The starting design is an antibody Fv, a heavy-chain variable domain (HC) paired with a light-chain variable domain (LC). Its target is the RNA-binding S4 domain-containing protein from Bacteria, and the sequence shown may be only one domain of it. Every structure and every binding effect described here is computed, not measured in a laboratory.

Target sequence: MSMPKTPHVVIISEEPIRLGQFFKLANLAQDGLDAKRVIQQGDVLVNGVLEIRRGRKLGHGDQVKLQDALYLIQLVTNGEIEKG
Starting design, HC then LC: VH: EVQLQESGPSLVKPSQTLSLTCSVTGDSVTSGAWSWIRKFPGNKLEYMGYIASSGETGYHPSLKSRISITRDTSKNQYYLQLNSVTTEDTATYYCARVIMDYWGQGTSVTVSS VL: DIVLTQSPATLSVTPGDSVSLSCRASQSIEEELHWYQQKSHESPRLLIKYTDELDSGIPSRFSGSGSGTDFTLSINSVETEDFGMYFCQQVYEMPYTFGGGTKLEIK

Backbone model:
Amino acid sequence: MSMPKTPHVVIISEEPIRLGQFFKLANLAQDGLDAKRVIQQGDVLVNGVLEIRRGRKLGHGDQVKLQDALYLIQLVTNGEIEKG
Amino acid sequence: EVQLQESGPSLVKPSQTLSLTCSVTGDSVTSGAWSWIRKFPGNKLEYMGYIASSGETGYHPSLKSRISITRDTSKNQYYLQLNSVTTEDTATYYCARVIMDYWGQGTSVTVSS
Amino acid sequence: DIVLTQSPATLSVTPGDSVSLSCRASQSIEEELHWYQQKSHESPRLLIKYTDELDSGIPSRFSGSGSGTDFTLSINSVETEDFGMYFCQQVYEMPYTFGGGTKLEIK
Repeated sequence: MSMPKTPHVVIISEEPIRLGQFFKLANLAQDGLDAKRVIQQGDVLVNGVLEIRRGRKLGHGDQVKLQDALYLIQLVTNGEIEKG
Repeated sequence: EVQLQESGPSLVKPSQTLSLTCSVTGDSVTSGAWSWIRKFPGNKLEYMGYIASSGETGYHPSLKSRISITRDTSKNQYYLQLNSVTTEDTATYYCARVIMDYWGQGTSVTVSS
Repeated sequence: DIVLTQSPATLSVTPGDSVSLSCRASQSIEEELHWYQQKSHESPRLLIKYTDELDSGIPSRFSGSGSGTDFTLSINSVETEDFGMYFCQQVYEMPYTFGGGTKLEIK
């Protein structure tokens, strides 16, 4: 029985962040990905739904899927991860 | 250059299933997301839904109970099925990339007895 | 569903005129609006994406502006090939609704 895939946690210090900024925070821009093209051509899901807006606002608990990789947004406030 | 072409019947009887094919060249149906749009008599456009690169679909809420968008990656095609059609489904049907910079030429479908 | 209202329904102009077409959303869609041109017997053609980004190959006489609920497509010095239908579309949330269109016709 296969284990569920664990999302890559992306820590943010303030919300919201825009989906385009997520690519920088998740180090995806350093891997040569063009955030504008990837988002606008339809390769990104947010919370299981297609997202084509670079300006989509993300906050604590949002999940971003790019191809087979899953990312979880977590807000850290006063040294604690926000719940929910 | 990306090209899309719709194919399928031009006449469908009420209560039947409308089945359309979009053939894509110059890009892969597994890259990005792909849409179906229709234009009713009177110039009203309706976004019907998409299939994303992951295979996830999203549909217009008014169509959700009777629409299906699927794909065949080996043929580089994606499909529209619309069940239980009525005369109100008479329209020109277009396939397009989700950003809609490339559209097919459109195929006219009439639903009539 | 987000309703997009385009005005005027018809705009009659002489080549060389400059015009503005309006698209108003029933709620804020931020800047997530596209503009299309459709000529008789042709498929729609993307002109402007995300309010003000001209698509590749679109003449610079086309421009877009606005935010929130009020958006404008401007054509500086209309040319004969510009006559046809113009539609706005919101891409803020599914279903990605279209406006009812503005017909640009020769006077």

How does this antibody sit on its target? Residues are counted sequentially along each chain, so the numbers may differ from standard antibody schemes. In the starting model, both chains reach a surface made mostly of loops. HC Gly32 and HC Ala33, in the first heavy-chain binding loop (CDR-H1), make backbone hydrogen bonds to the target's Asp43 and Gln41. In CDR-H2, the side chain of HC Tyr50 lies against the target's Leu50 and hydrogen-bonds to its backbone, HC Ser53 hydrogen-bonds to Asp43, and HC Glu56 rests on Leu45. HC Val98, in CDR-H3, covers the target's Ile52.

The light chain faces a more basic patch. LC Glu30 pairs with the target's Lys57, LC Glu53 with Lys36 and Arg54, and both LC Glu32 and LC Tyr92 lie against Arg53. LC Tyr50 rests on Gln40 and hydrogen-bonds to the backbone of Ile52, while LC Val91 also touches Ile52. This design is the first reference. Each trial changes the current reference, and a mutation is kept only if predicted binding improves.

## Trial 1: LC position 31

What happens when the mutation is LC glutamate 31 to glycine, removing a charged side chain from CDR-L1? The glutamate has no lasting contact with the target, although its neighbors on either side do.

Predicted binding is about the same, and the reference stays as it is. The glycine makes no lasting contact either. The likely reason is simple: a side chain that does little at the interface can be removed at little cost.

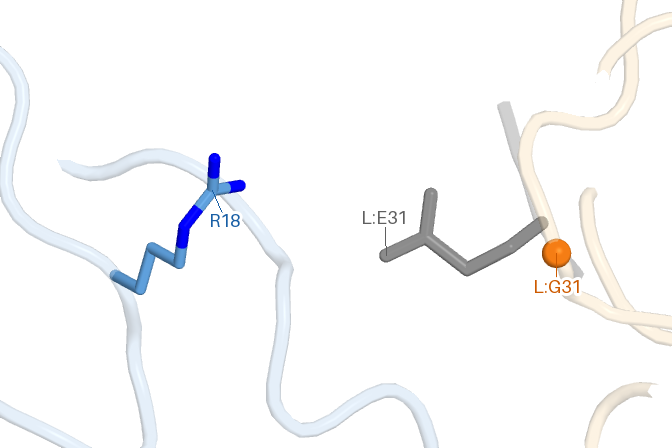
Close-up of LC glutamate 31 to glycine, with the old side chain in gray, the new residue in orange and the target's Arg18 in blue. Each close-up shows one of several predicted models, with close polar atoms joined by dashes; a bond that most other predictions lack is treated as absent in the text.

## Trial 2: LC position 92

Can a basic residue serve where an aromatic one sits? The mutation is LC tyrosine 92 to arginine, in CDR-L3. The tyrosine lies against the target's Arg53, and its backbone hydrogen-bonds to that same residue.

Predicted binding is weaker, so the tyrosine is kept. The new arginine still lies against Arg53, but it brings a second positive charge close to the first. Repulsion between the two probably explains the loss.

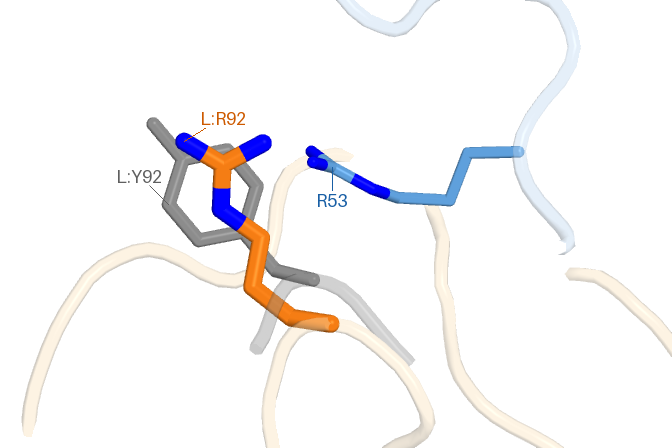
Close-up of LC tyrosine 92 to arginine, with the target's Arg53.

## Trial 3: LC position 32

How much does the length of an acidic side chain matter? The mutation is LC glutamate 32 to aspartate, in CDR-L1. It keeps the negative charge and shortens the side chain by one carbon. The glutamate rests against the target's Arg53 without forming a salt bridge.

The result is a predicted gain, and the design with LC Asp32 becomes the reference. The aspartate still rests against Arg53 and now forms a salt bridge with it as well. The smaller acid seems to suit the space better, letting opposite charges pair.

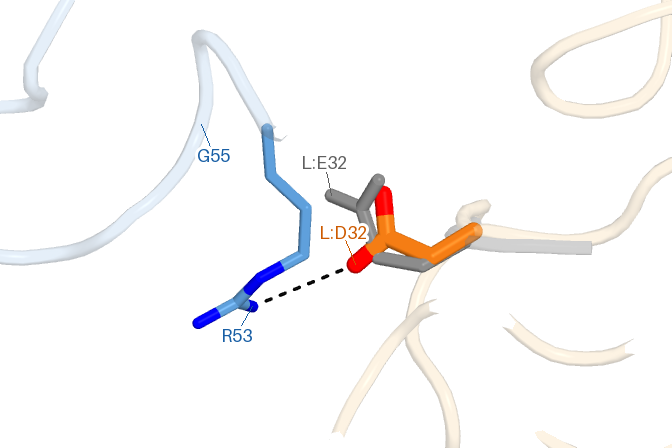
Close-up of LC glutamate 32 to aspartate, with the target's Arg53 and Gly55.

## Trial 4: HC position 99

What does proline do in CDR-H3? The mutation is HC isoleucine 99 to proline, exchanging one nonpolar residue for a smaller one. The isoleucine makes only slight contact with the target's Gln40.

Predicted binding is weaker, and isoleucine stays in the reference. The proline touches Gln40 just as lightly, so the local contact explains little. Elsewhere, the hydrogen bond from HC Ser53 to the target's Asp43 disappears, which may account for part of the loss.

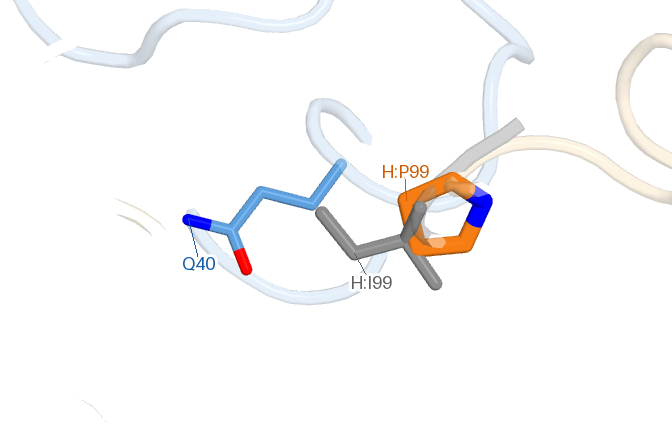
Close-up of HC isoleucine 99 to proline, with the target's Gln40.

## Trial 5: HC position 29

Does a slightly larger nonpolar side chain in CDR-H1 change anything? The mutation is HC valine 29 to isoleucine. The valine has no lasting contact with the target.

Predicted binding is essentially unchanged, and the reference keeps its valine. The isoleucine does not reach the target either. One extra carbon, away from the interface, probably has little to act on.

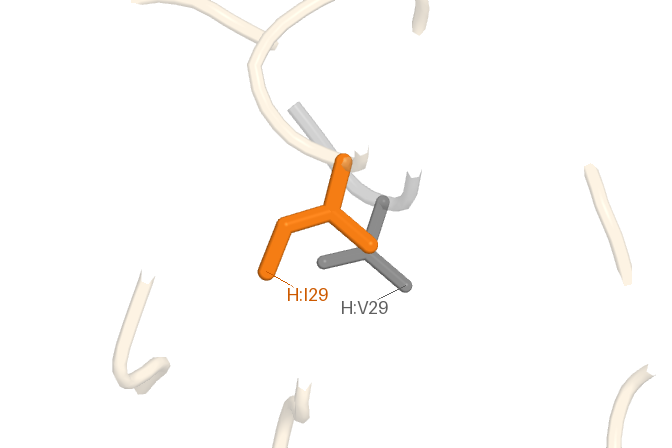
Close-up of HC valine 29 to isoleucine, with no target residue close enough to be drawn.

## Trial 6: LC position 96

Is a greasy side chain enough at the end of CDR-L3, or does an aromatic ring matter? The mutation is LC tyrosine 96 to isoleucine. The tyrosine makes light contact with the target's Leu50 and Ile52.

There is a large predicted loss, and the tyrosine remains. The model no longer settles on a reliable placement of the antibody, so no new contacts can be read from it. Isoleucine is nonpolar, like its target neighbors, so the missing aromatic ring is the more likely problem.

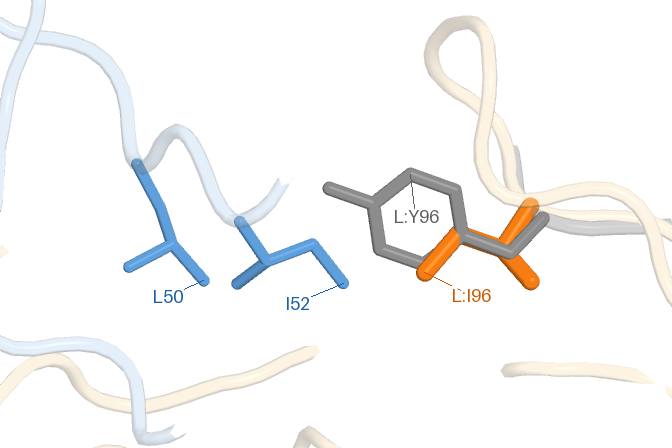
Close-up of LC tyrosine 96 to isoleucine, the variant laid onto the earlier design's pose, with the target's Leu50 and Ile52.

## Trial 7: LC position 96 again

What if the aromatic ring at this position is made larger? The mutation is LC tyrosine 96 to tryptophan, starting from the same light contact with the target's Leu50 and Ile52.

Predicted binding is stronger, and LC Trp96 joins LC Asp32 in the reference. The tryptophan now rests firmly against Ile52, consistent with a broad aromatic surface suiting a nonpolar neighbor. Farther away, HC Glu56 gains a salt bridge with the target's Lys65, while LC Tyr92 no longer lies against Arg53. How much each change contributes cannot be separated.

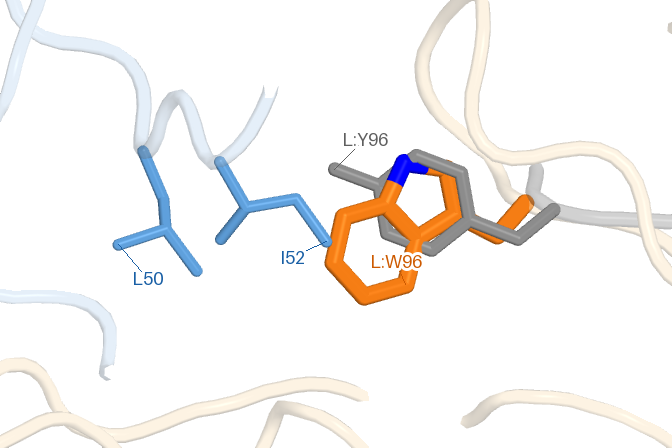
Close-up of LC tyrosine 96 to tryptophan, with the target's Leu50 and Ile52.

## Trial 8: HC position 56

Can the charge in this part of CDR-H2 be reversed? The mutation is HC glutamate 56 to lysine. In the reference, the glutamate rests on the target's Leu45 and forms a salt bridge with Lys65.

Predicted binding is much weaker, and the glutamate stays. The lysine finds new partners, a salt bridge with the target's Asp68 and a hydrogen bond to the backbone of Gln67, but the whole antibody moves. The CDR-H1 backbone hydrogen bonds to Asp43 and Gln41 are lost, though HC Ser53 gains one to Gln41. A likely cause is that a positive side chain can no longer pair with Lys65.

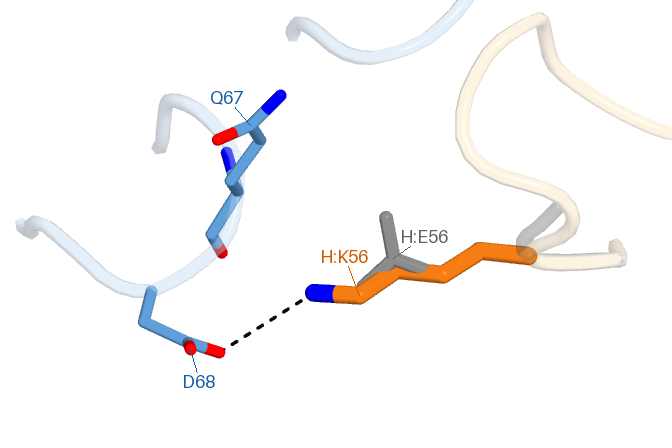
Close-up of HC glutamate 56 to lysine, the old binder laid onto the new pose, with the target's Gln67 and Asp68.

## Trial 9: HC position 50

What does a tyrosine offer that a branched nonpolar side chain does not? The mutation is HC tyrosine 50 to isoleucine, in CDR-H2. The tyrosine lies against the target's Leu50, and its side chain hydrogen-bonds to the backbone there.

The change brings a large predicted loss, and the reference is untouched. The model gives no dependable placement for the variant. Isoleucine can offer a nonpolar surface, but it has neither the ring nor a polar group to replace that hydrogen bond, which probably matters.

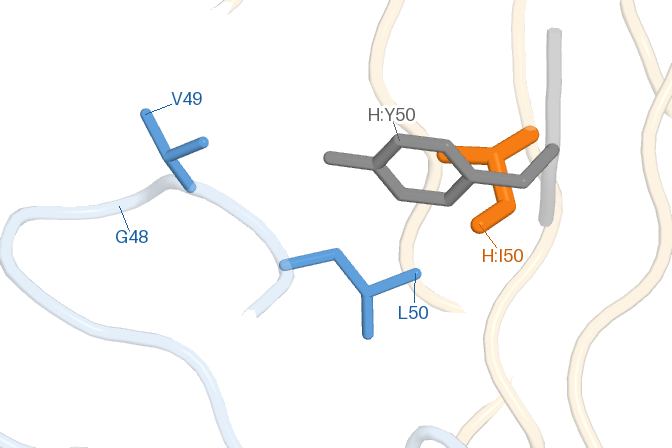
Close-up of HC tyrosine 50 to isoleucine, with the target's Gly48, Val49 and Leu50.

## Trial 10: LC position 30

Would a large aromatic residue do well beside the target's basic patch? The mutation is LC glutamate 30 to tryptophan, in CDR-L1. In the current reference, the glutamate only lightly contacts the target's Arg53 and Lys57.

Predicted binding falls sharply, and the glutamate is retained. The tryptophan lies against Lys57, so contact is gained locally. Losing a negative charge near two basic residues may hurt, but the contacts do not explain so large a drop.

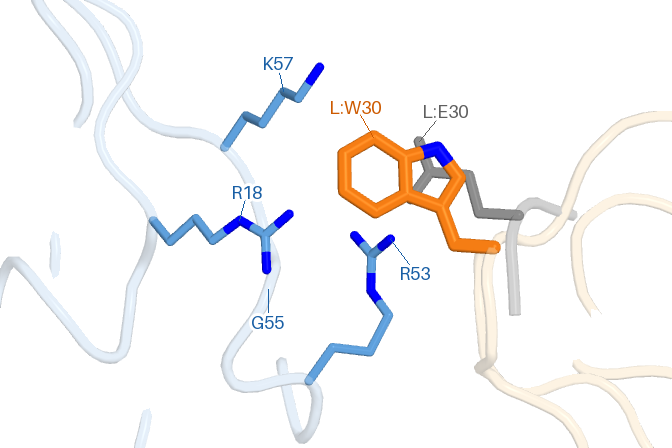
Close-up of LC glutamate 30 to tryptophan, with the target's Arg18, Arg53, Gly55 and Lys57.

## Trial 11: HC position 53

Can an acidic residue take the place of a small polar one? The mutation is HC serine 53 to aspartate, in CDR-H2. The serine hydrogen-bonds to the target's Asp43.

It cannot, according to the model: predicted binding is far weaker, and the serine stays. The new aspartate sits close to Asp43, placing two negative charges near each other. Their repulsion is the likely reason.

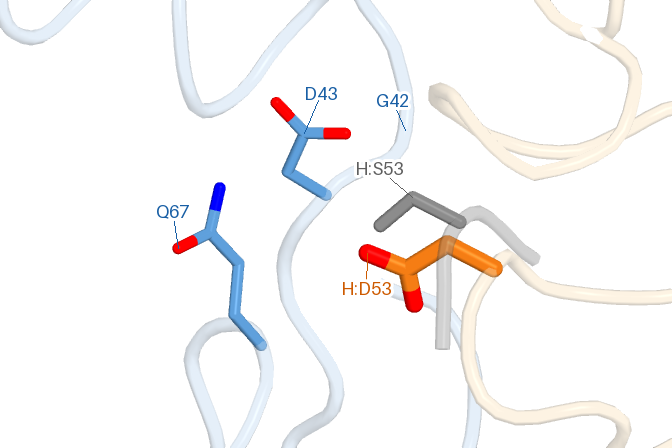
Close-up of HC serine 53 to aspartate, with the target's Gly42, Asp43 and Gln67.

## Trial 12: HC position 50 again

Could a long, flexible nonpolar side chain replace the tyrosine? The mutation is HC tyrosine 50 to methionine. As before, the tyrosine contacts the target's Leu50 with its side chain and hydrogen-bonds to the backbone there.

The predicted loss is again large, and tyrosine remains in the reference. No trustworthy placement emerges. Like isoleucine, methionine lacks both the aromatic ring and the polar hydroxyl group, so either absence, or both, could be responsible.

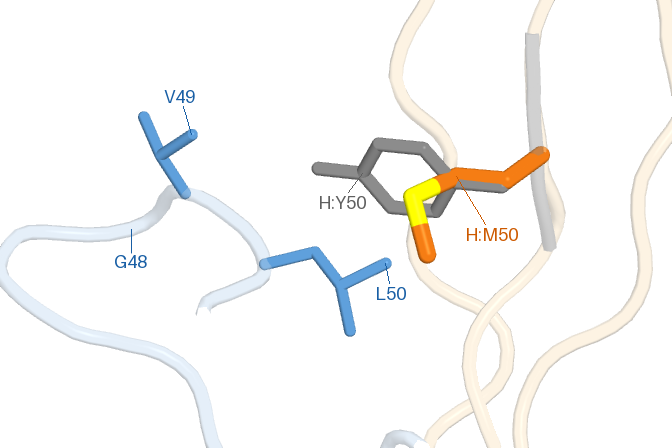
Close-up of HC tyrosine 50 to methionine, the variant laid onto the earlier design's pose, with the target's Gly48, Val49 and Leu50.

## Trial 13: HC position 99 again

Does proline in CDR-H3 behave the same way now that the reference carries LC Trp96? The mutation is once more HC isoleucine 99 to proline, and the isoleucine still only grazes the target's Gln40.

This time predicted binding is stronger, and HC Pro99 enters the reference. The proline makes light contact with Gln40 and Ile52. LC Trp96 now also lies against Leu50, while HC Val98 loses its contact with Gln41. The effect of proline evidently depends on its surroundings; the added tryptophan contact may help, but the contacts do not settle why.

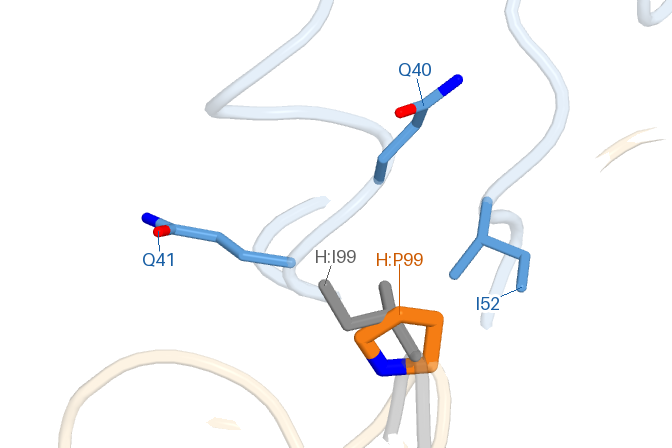
Close-up of HC isoleucine 99 to proline, with the target's Gln40, Gln41 and Ile52.

## Trial 14: HC position 29 again

Does the updated reference respond differently to HC valine 29 to isoleucine? The valine in CDR-H1 still has no lasting contact with the target.

Predicted binding again holds level, and the valine is kept. The isoleucine makes no lasting contact, so its small increase in size probably has little influence here too.

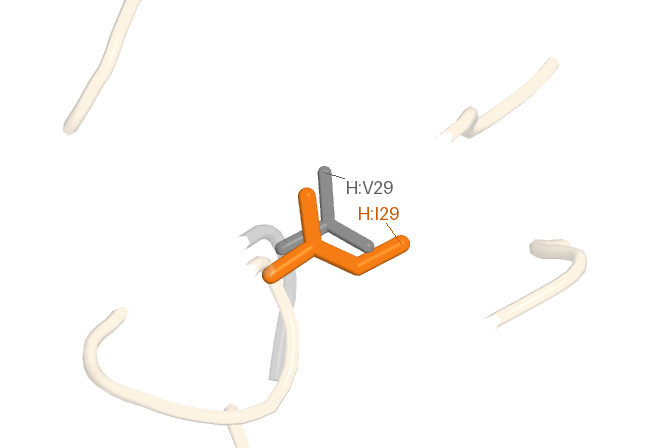
Close-up of HC valine 29 to isoleucine in the updated reference, with no target residue close enough to be drawn.

## Trial 15: HC position 54

Is the small polar side chain at this point in CDR-H2 needed? The mutation is HC serine 54 to glycine. The serine only brushes the target's Leu45 and Gln67.

There is no clear predicted change, and the reference keeps the serine. The glycine has no lasting contact. Since the serine's contact is slight to begin with, losing it probably costs little.

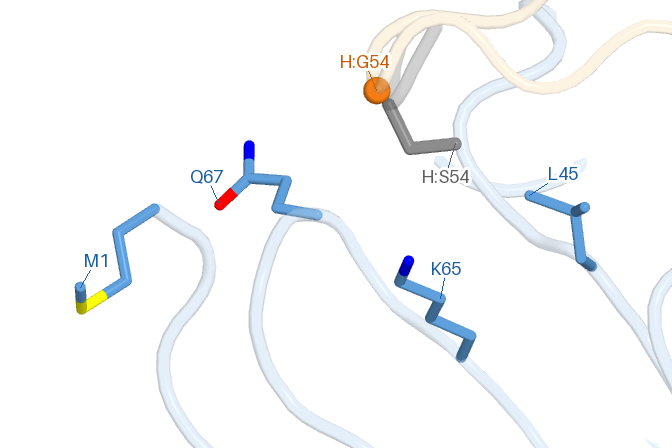
Close-up of HC serine 54 to glycine, with the target's Met1, Leu45, Lys65 and Gln67.

## Trial 16: HC position 56 again

What if the charge is removed and only a nonpolar side chain is left? The mutation is HC glutamate 56 to isoleucine. The glutamate rests on the target's Leu45 and pairs with Lys65.

Predicted binding is much weaker, and the glutamate stays. The model finds no reliable placement for this variant. Isoleucine might suit Leu45, but it cannot form a salt bridge with Lys65, and that is the likely difficulty.

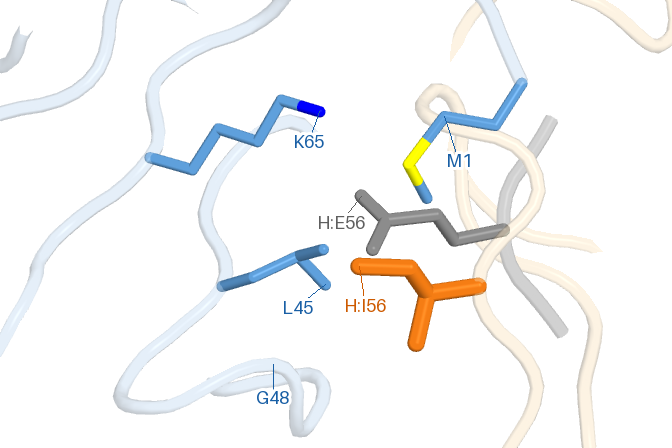
Close-up of HC glutamate 56 to isoleucine, with the target's Met1, Leu45, Gly48 and Lys65.

## Trial 17: LC position 51

Does trimming a small polar residue in CDR-L2 matter? The mutation is LC threonine 51 to serine, which removes one methyl group. The threonine has no lasting contact with the target.

Predicted binding barely differs, and the threonine remains. The serine makes no lasting contact either. Elsewhere, LC Tyr92 regains its place against the target's Arg53, while HC Val98 loses contact with Ile52. These opposing changes may offset each other, though that is uncertain.

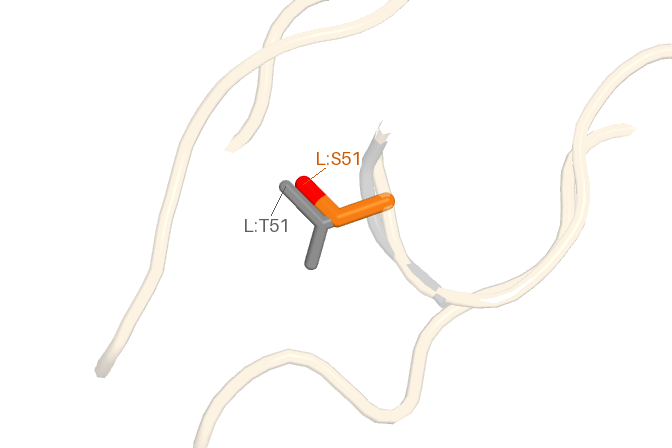
Close-up of LC threonine 51 to serine, with no target residue close enough to be drawn.

## The final design

Which design comes out ahead? It is the reference set in trial 13, carrying LC Asp32, LC Trp96 and HC Pro99. Its predicted binding is far stronger than that of the starting design.

Final design, HC then LC: VH: EVQLQESGPSLVKPSQTLSLTCSVTGDSVTSGAWSWIRKFPGNKLEYMGYIASSGETGYHPSLKSRISITRDTSKNQYYLQLNSVTTEDTATYYCARVPMDYWGQGTSVTVSS VL: DIVLTQSPATLSVTPGDSVSLSCRASQSIEEDLHWYQQKSHESPRLLIKYTDELDSGIPSRFSGSGSGTDFTLSINSVETEDFGMYFCQQVYEMPWTFGGGTKLEIK

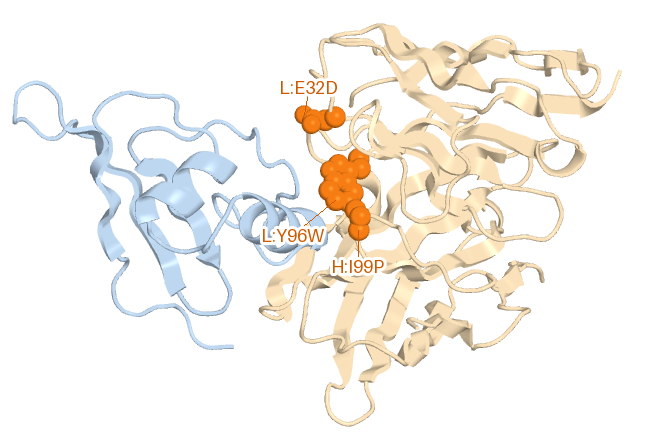
The whole final complex, with the target in pale blue, the binder in pale orange and the side chains that differ from the start as orange spheres.

## What this target wants from a binder

Where should a binder be nonpolar and aromatic? The predictions favor aromatic side chains around the target's Leu50 and Ile52. At LC position 96, tryptophan does better than tyrosine, and isoleucine does much worse. At HC position 50, tyrosine combines contact with Leu50 and a hydrogen bond to its backbone; neither isoleucine nor methionine replaces it. HC Val98, LC Val91 and LC Met94 add nonpolar contacts in the final model, but none of them is tested by mutation.

Where does charge matter? The target's basic residues favor acidic partners. LC Asp32 pairs with Arg53, and HC Glu56 pairs with Lys65 while touching Leu45; lysine and isoleucine both fail badly there in the predictions. LC Glu53 pairs with Lys36, though this position is untested. LC Glu30 is best left alone on present evidence, even though its contacts are slight and the only replacement tried is tryptophan.

What should be avoided? Like charges look costly: arginine at LC position 92 faces Arg53, and aspartate at HC position 53 faces Asp43. A small polar residue, serine, is preferred at the latter. The CDR-H1 backbone contacts with Asp43 and Gln41 also seem worth preserving, since they vanish in one much weaker variant, although that variant changes other contacts too.

Where is there freedom? The single substitutions tried at HC positions 29 and 54 and LC positions 31 and 51 make little predicted difference. HC position 99 calls for more caution: proline is unfavorable beside LC Tyr96 but favorable beside LC Trp96. A mutation that fails in one reference can therefore merit another trial after a neighboring part of the interface changes.